# Minibinder variants against GTP-dependent dephospho-CoA kinase

The target is GTP-dependent dephospho-CoA kinase, which catalyses the last step of coenzyme A synthesis.

Target sequence, possibly a single domain: MAKNLRIPKSNRHSYAEPLDFLIAGTREETIAQVEKIFKDKLKFGLLLNFYLVGDIVAQDFLSNEFLNTFVKICVIDEKTQRSQIDMDFEGKFEEIIEFQNPAGTINKDCWEIFRKIIISNKKTLVKITEGEEDLLILPLILEIPINEEEGNFAFYGQPPITDSKFIIPEGIVVVTVNKKIQEKVRRILTAIDKLS

Starting minibinder, 90 residues: GELEAYEAKFDEFLEAVMASGDSDLALEFFRQVLAVYPEGLRAIEAVAEADGGGNSPAAIEEMERIYDETLDRLIELLDELIAELRRRAQ

Modelled complex:
């Protein structure tokens, strides 16, 4: 993916469905379920790596001591009001990287940035100083390594969707990063590229 | 049995390590605990492979012995880590 990608406004709803498992509920309900699920996985021998996209998901994970322990990468939009996020994100990270990602696009430079972060293995905050972070979940999933010994999980928020075609409740999407999900993401990116 | 003892010990360890408030220490201790599982699993797989799938009564008995031994090692490690966490809290 060596080119900037753009989703036309007419096609944005085509990618509204959750990529993987949706935990529906309030923020308190969903984070409690996430905590329970992953405590059980850890107890039975799975090393956890968490990759987060979105300000609200970031706040909920970083304010939870157990979940924060396993956060590796967090991607946020600097435009979120800090009065609604009552904590200092920056102090929890080993590195902070600023990046620009124009709205409705995937900036081609994100691939090298994610690759470098993963190789460094440093807990890293990626701050989107201009634009939006939501589409970056796609390249992030593709850069996460596949191995049998560690569980790699990506998380992003699902807004409620109530259009006439389908109804999707709000919650958190939990993506188990594996070959099947990465192939699904590649098909999505290929379709986006063809529309450009 | 060993599984119930392990689950209880792991819950005790989890509470203690989270109470420390030190994420780097917690991650280091989790890495130590989770390093033990693959050793036990590989040993169990080797018994199954040598037996053509591990279905004989002797192979099943040996795999169960290795599993219990692995849980016992985990419990001993967890006891050591809990003791270390308590020393650091003094």

The site on the target spans two helical stretches, Lys39 to Phe44 and Glu65 to Phe70, and adjoining loops. The binder faces it with helices 1 and 2. All structures and outcomes here are model predictions, and experiments might show otherwise. Each candidate is made from the current lead, initially the starting design.

## Candidate 1

Tyr6→Glu, Glu7→Leu and Phe10→Gln alter helix 1 residues that together cover target Leu42, Lys43 and Phe44. Set against the current lead, this variant is predicted to be a far weaker binder. No reliable pose emerges; losing two aromatic rings may be responsible.

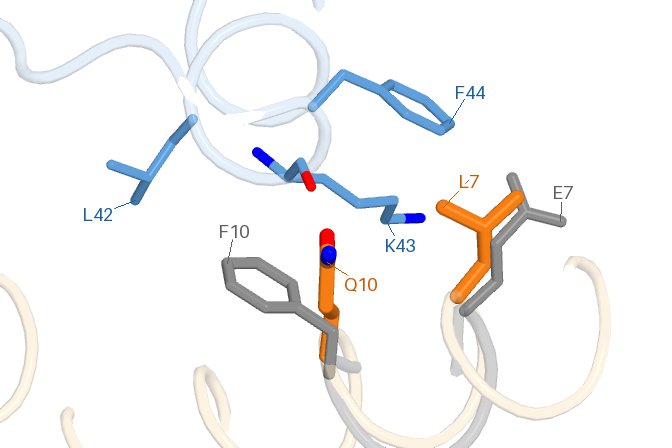
Phe10→Gln and Glu7→Leu laid onto the earlier pose, with old side chains gray, new ones orange and target Leu42, Lys43 and Phe44 blue. In every panel, a dashed line is a polar contact in that particular model; some don't hold up in repeat predictions, and the text doesn't count them.

## Candidate 2

Ser23→Arg replaces a helix 2 serine that only grazes target Asn68 and Thr69. By the model's reckoning, the variant is a stronger binder, and it becomes the current lead. The arginine hydrogen-bonds to the backbone of target Thr69 and Val71 and rests against Thr69 and Lys123. Its long reach and hydrogen-bond donors probably outweigh repulsion from target Lys72 and Lys123.

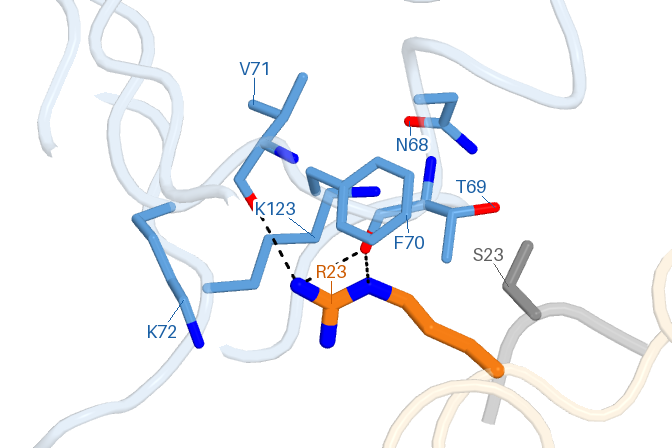
Ser23→Arg beside target Thr69, Val71, Lys72 and Lys123.

## Candidate 3

Tyr6→Arg, Met18→Leu and Leu34→Ala change residues that touch, respectively, target Lys43; Glu65 and Phe66; and Leu42, Gly45 and Leu47. The prediction places this variant below the current lead. Leu18 keeps the methionine's partners, but Arg6 has no stable contact and Ala34 falls short of target Leu42. Either loss could contribute.

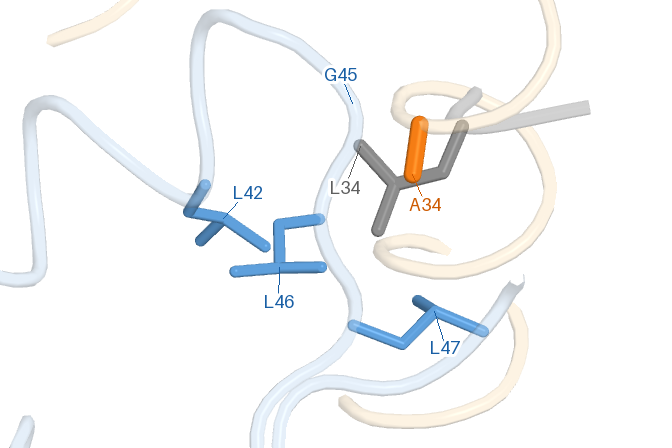
Leu34→Ala beside target Leu42, Gly45 and Leu47.

## Candidate 4

Tyr6→Trp replaces a ring that lies on target Lys43 and hydrogen-bonds to its backbone, while Phe30→Val replaces one touching target Leu42 and Phe70. If you make both mutations, predicted binding goes down. Trp6 keeps the packing without the hydrogen bond, and Val30 reaches only target Leu42, suggesting that valine is too short to bridge the two helices. Neither effect is isolated.

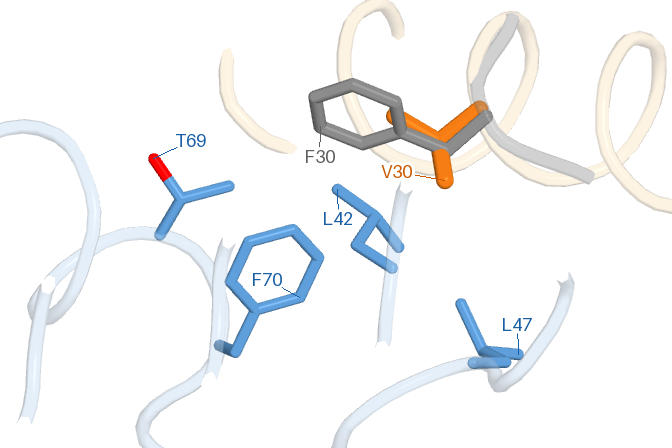
Phe30→Val beside target Leu42 and Phe70.

## Candidate 5

Leu27→Asn changes a helix 2 residue seated on target Thr69 and Phe70. With this mutation, the modelled association seems to deteriorate sharply. Asparagine leaves both partners and merely brushes target Leu47 and Lys72. A small polar amide is probably a poor cover for this largely nonpolar patch.

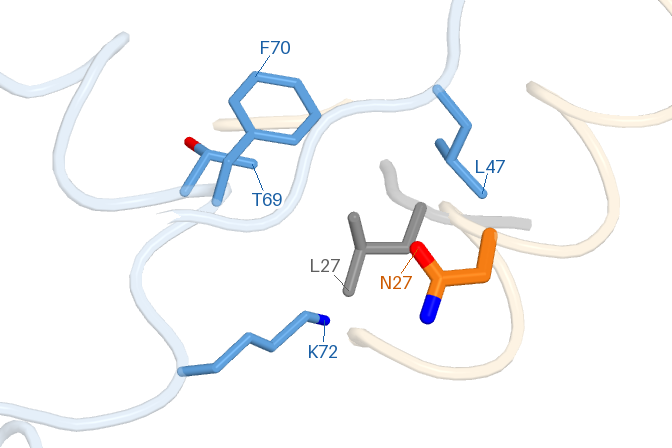
Leu27→Asn among target Leu47, Thr69, Phe70 and Lys72.

## Candidate 6

Phe10→Gln, Leu14→Met and Arg23→Gly change the ring on target Leu42 and Lys43, the leucine on target Lys39 and Phe66, and the backbone-bonding arginine. Compared with the current lead, the variant is expected to bind far more weakly. The model cannot place it reliably, perhaps because both helices lose an anchor.

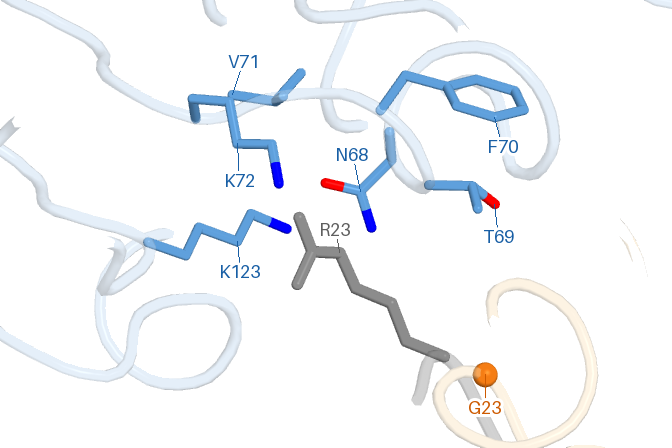
Arg23→Gly laid onto the earlier pose, near target Thr69, Val71 and Lys123.

## Candidate 7

Phe10→Leu alone replaces the helix 1 ring lying against target Leu42 and Lys43. The model rates this variant a far weaker binder than the current lead. It finds no dependable pose. Since leucine is also hydrophobic, the ring's size or flat shape probably matters.

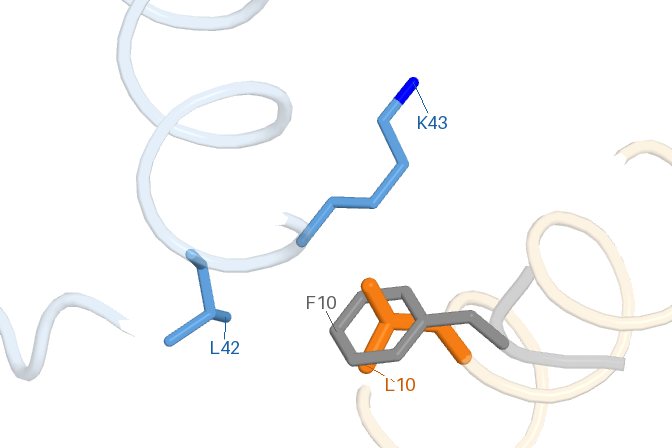
Phe10→Leu beside target Leu42 and Lys43.

## Candidate 8

Phe10→Met changes the same ring, and Leu34→Asp changes the helix 2 contact with target Leu42, Gly45 and Leu47. Computed binding puts the pair far below the current lead. Met10 retains the ring's partners, but Asp34 touches only target Gly45, and helix 1 loses packing elsewhere. A carboxylate among leucines is probably costly, though the missing ring could also explain the drop.

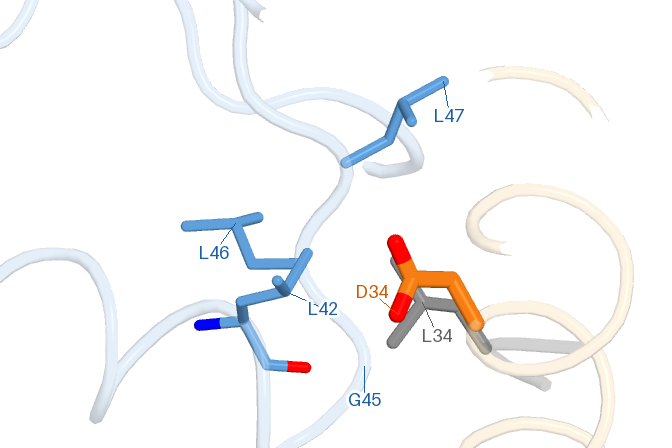
Leu34→Asp beside target Leu42, Gly45 and Leu47.

## Candidate 9

Tyr6→Trp, Leu14→Gln and Arg23→Tyr alter contacts with, respectively, target Lys43; Lys39 and Phe66; and Thr69, Val71 and Lys123. If you make these mutations, predicted binding falls steeply. There is no trustworthy pose, so contacts cannot show which change is responsible.

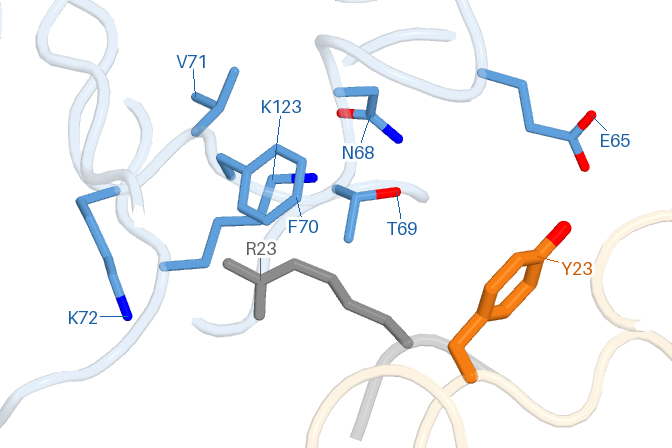
Arg23→Tyr laid onto the earlier pose, near target Thr69, Val71 and Lys123.

## Candidate 10

Asp11→Tyr, Arg23→Phe and Arg31→Leu replace the salt-bridge partner of target Lys43, the backbone-bonding arginine and a positive charge near target Lys72. With these mutations, the computed association seems to weaken greatly. The binder sits differently, and none of the new side chains holds a contact. The lost polar interactions may help set its orientation.

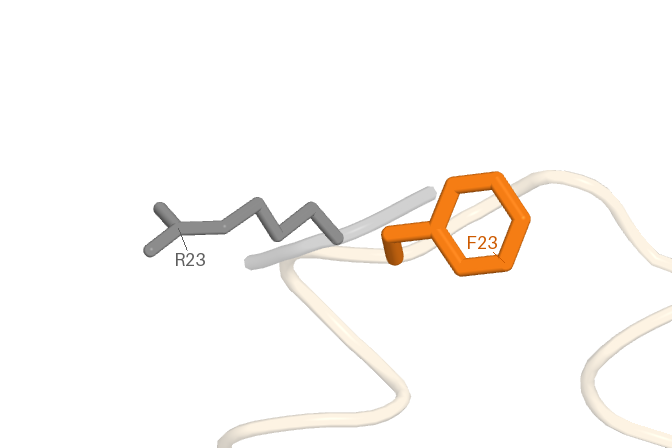
Arg23→Phe, with the old binder laid onto the new pose and no target residue close enough to draw.

## Candidate 11

Tyr6→Asp and Phe10→Tyr change two rings on target Lys43, the second of which also touches Leu42. Against the current lead, this is a far weaker predicted binder. Asp6 makes no lasting contact, Tyr10 misses target Leu42, and several binder residues leave target Phe44. The added hydroxyl may suit this nonpolar spot poorly, but its effect cannot be separated from the loss of Tyr6.

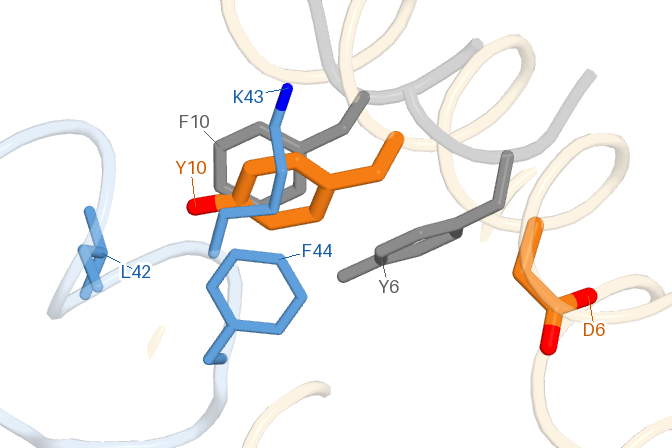
Phe10→Tyr and Tyr6→Asp beside target Leu42, Lys43 and Phe44.

## Candidate 12

Leu27→Tyr enlarges the residue on target Thr69 and Phe70. By the model's estimate, the variant binds far more weakly than the current lead. Tyrosine meets target Leu47, Phe70 and Lys72 and hydrogen-bonds to Asn49 and the Leu48 backbone, but binder Arg23 loses its backbone hydrogen bonds. The bulky ring seems to gain contacts by disrupting more valuable ones.

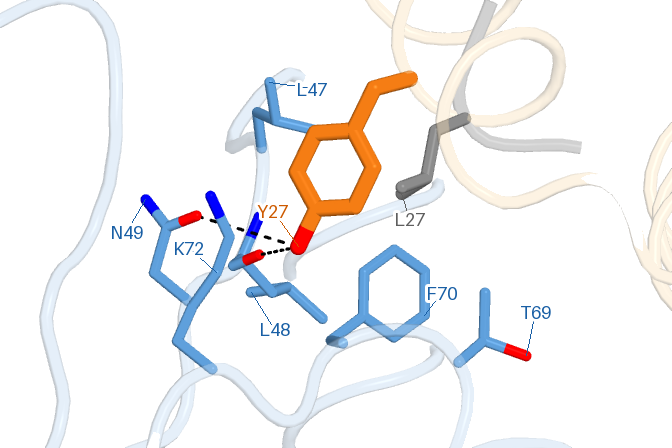
Leu27→Tyr among target Leu47, Leu48, Asn49, Phe70 and Lys72.

## Candidate 13

Arg23→Leu replaces the hydrogen-bond donor to target Thr69 and Val71, while Val36→Ile changes a helix 2 residue with no stable target contact. The calculation ranks the variant far below the current lead. Leu23 touches target Thr69, but its side chain cannot hydrogen-bond. That is the likelier cause, as Ile36 stays off the interface.

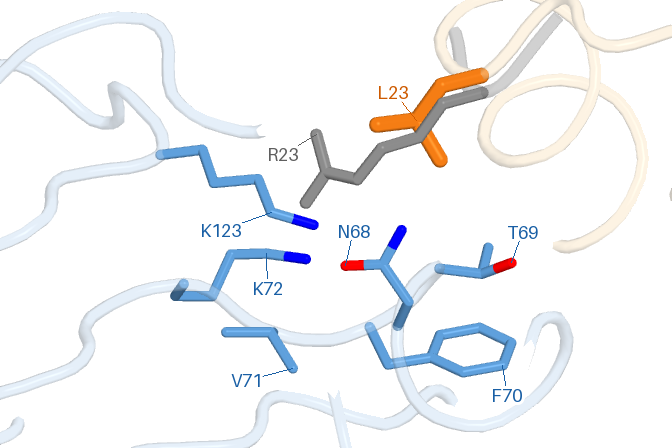
Arg23→Leu beside target Thr69, Val71 and Lys123.

## Candidate 14

Leu34→His changes the contact with target Leu42, Gly45 and Leu47, while Val47→Ala and Thr70→Tyr affect binder positions outside the interface. If you make all three, predicted binding stays about the same, and the current lead is kept. His34 touches target Leu47 and hydrogen-bonds to the Gly45 backbone, possibly offsetting lost packing.

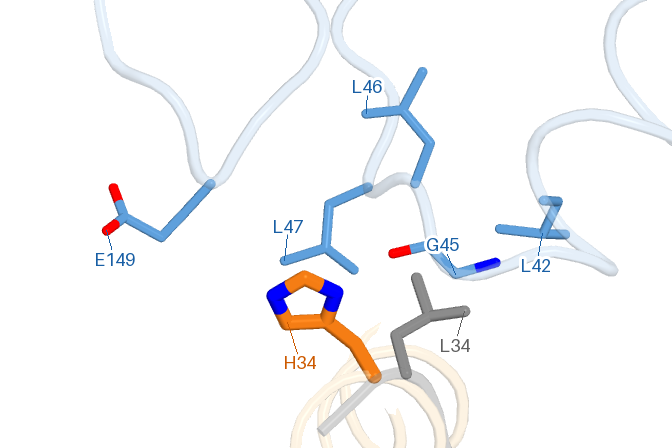
Leu34→His beside target Leu42, Gly45 and Leu47.

## Candidate 15

Leu3→Arg, Leu34→Arg and Tyr37→Phe change residues resting on, respectively, target Phe44; Leu42, Gly45 and Leu47; and Phe44 and Gly45. With these mutations, the modelled association seems to improve, and all three pass into the current lead. Arg3 and Phe37 keep their predecessors' partners, while Arg34 lies along target Gly45 and Leu47 and hydrogen-bonds to the Gly45 backbone. That bond may help, but no mutation can be credited alone.

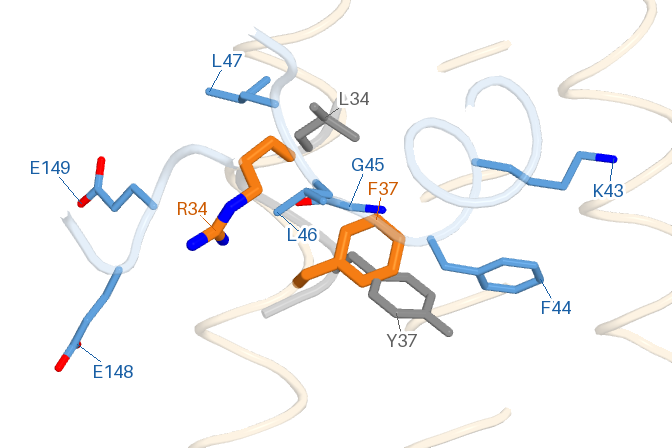
Leu34→Arg and Tyr37→Phe beside target Phe44, Gly45 and Leu47.

## Candidate 16

Phe37→Ile replaces the helix 2 ring over target Phe44 and Gly45. Set against the current lead, the variant is predicted to bind more weakly. Isoleucine keeps only the Phe44 contact, suggesting that a flat ring covers the target's glycine better than a branched chain does.

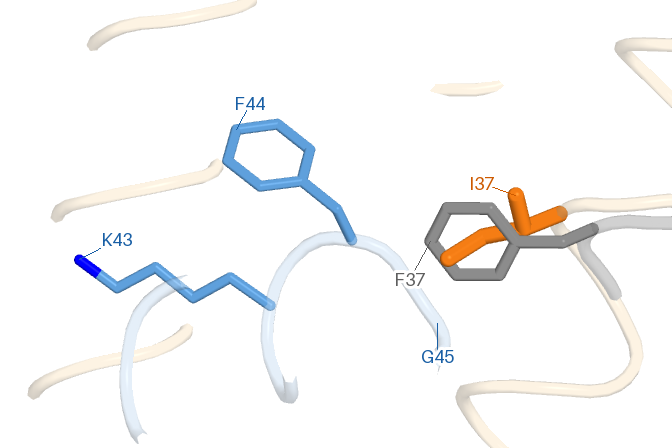
Phe37→Ile beside target Lys43, Phe44 and Gly45.

## Candidate 17

Phe10→Glu puts an acid in place of the ring on target Leu42 and Lys43. By the model's reckoning, this is a far weaker binder than the current lead. No convincing pose appears. Any attraction to the lysine apparently cannot replace nonpolar packing.

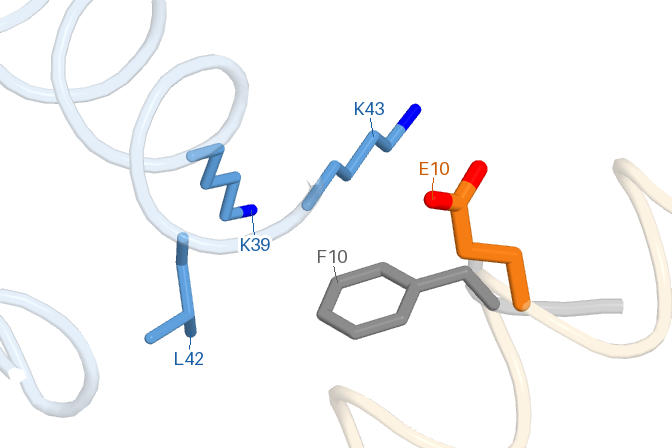
Phe10→Glu near target Lys39, Leu42 and Lys43.

## Candidate 18

Arg3→Leu restores the original residue beside target Phe44, and Arg34→Val replaces the arginine on target Gly45 and Leu47. The prediction places the pair above the current lead, and both are kept. Leu3 and Val34 touch those same partners, the Gly45 hydrogen bond disappears, and binder Glu7 gains a salt bridge to target Lys43. The hydrogen bond thus looks dispensable; the gain may come from a better nonpolar fit or the salt bridge.

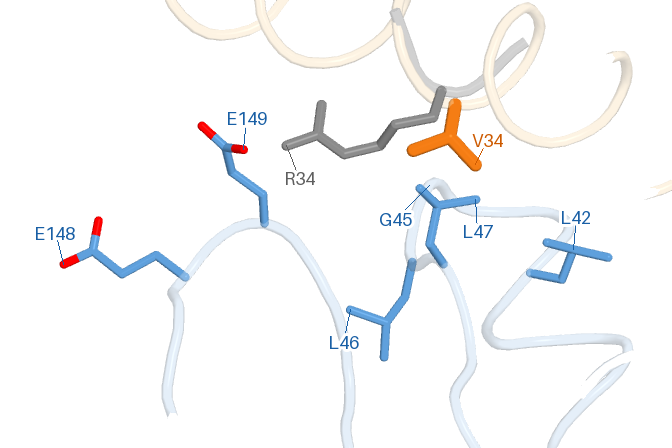
Arg34→Val beside target Leu42, Gly45 and Leu47.

## The resulting design

Candidate 18 is the best overall and is predicted to bind far better than the start. It carries Ser23→Arg, Leu34→Val and Tyr37→Phe.

Final sequence: GELEAYEAKFDEFLEAVMASGDRDLALEFFRQVVAVFPEGLRAIEAVAEADGGGNSPAAIEEMERIYDETLDRLIELLDELIAELRRRAQ

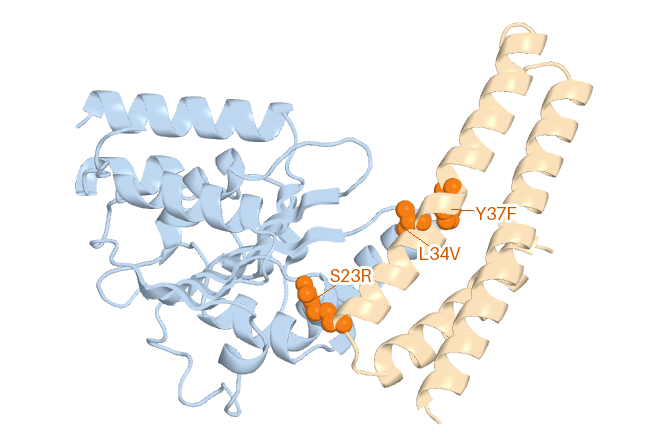
The final complex, with the target pale blue, the binder pale orange and side chains that differ from the start as orange spheres.

## What this target wants

On binder helix 1, the predictions favor phenylalanine at position 10, against target Leu42 and Lys43. Around it, the best design keeps Tyr6 bonded to the target backbone, acidic Glu7 and Asp11 paired with target Lys43, and nonpolar Leu3, Leu14 and Met18, although none of these is tested alone.

On helix 2, they favor arginine at 23 to reach the target backbone, leucine at 27 against target Thr69 and Phe70, and an aromatic ring at 37 and, less certainly, at 30. Position 34 is more tolerant: valine features in the best design, but leucine, histidine and arginine are also accommodated.

The predictions argue against replacing Phe10, even with leucine, giving up the hydrogen bonds of Arg23, putting a small polar or bulky residue at 27, and using isoleucine at 37. Aspartate at 6 or 34 is also suspect, though seen only alongside changes to Phe10.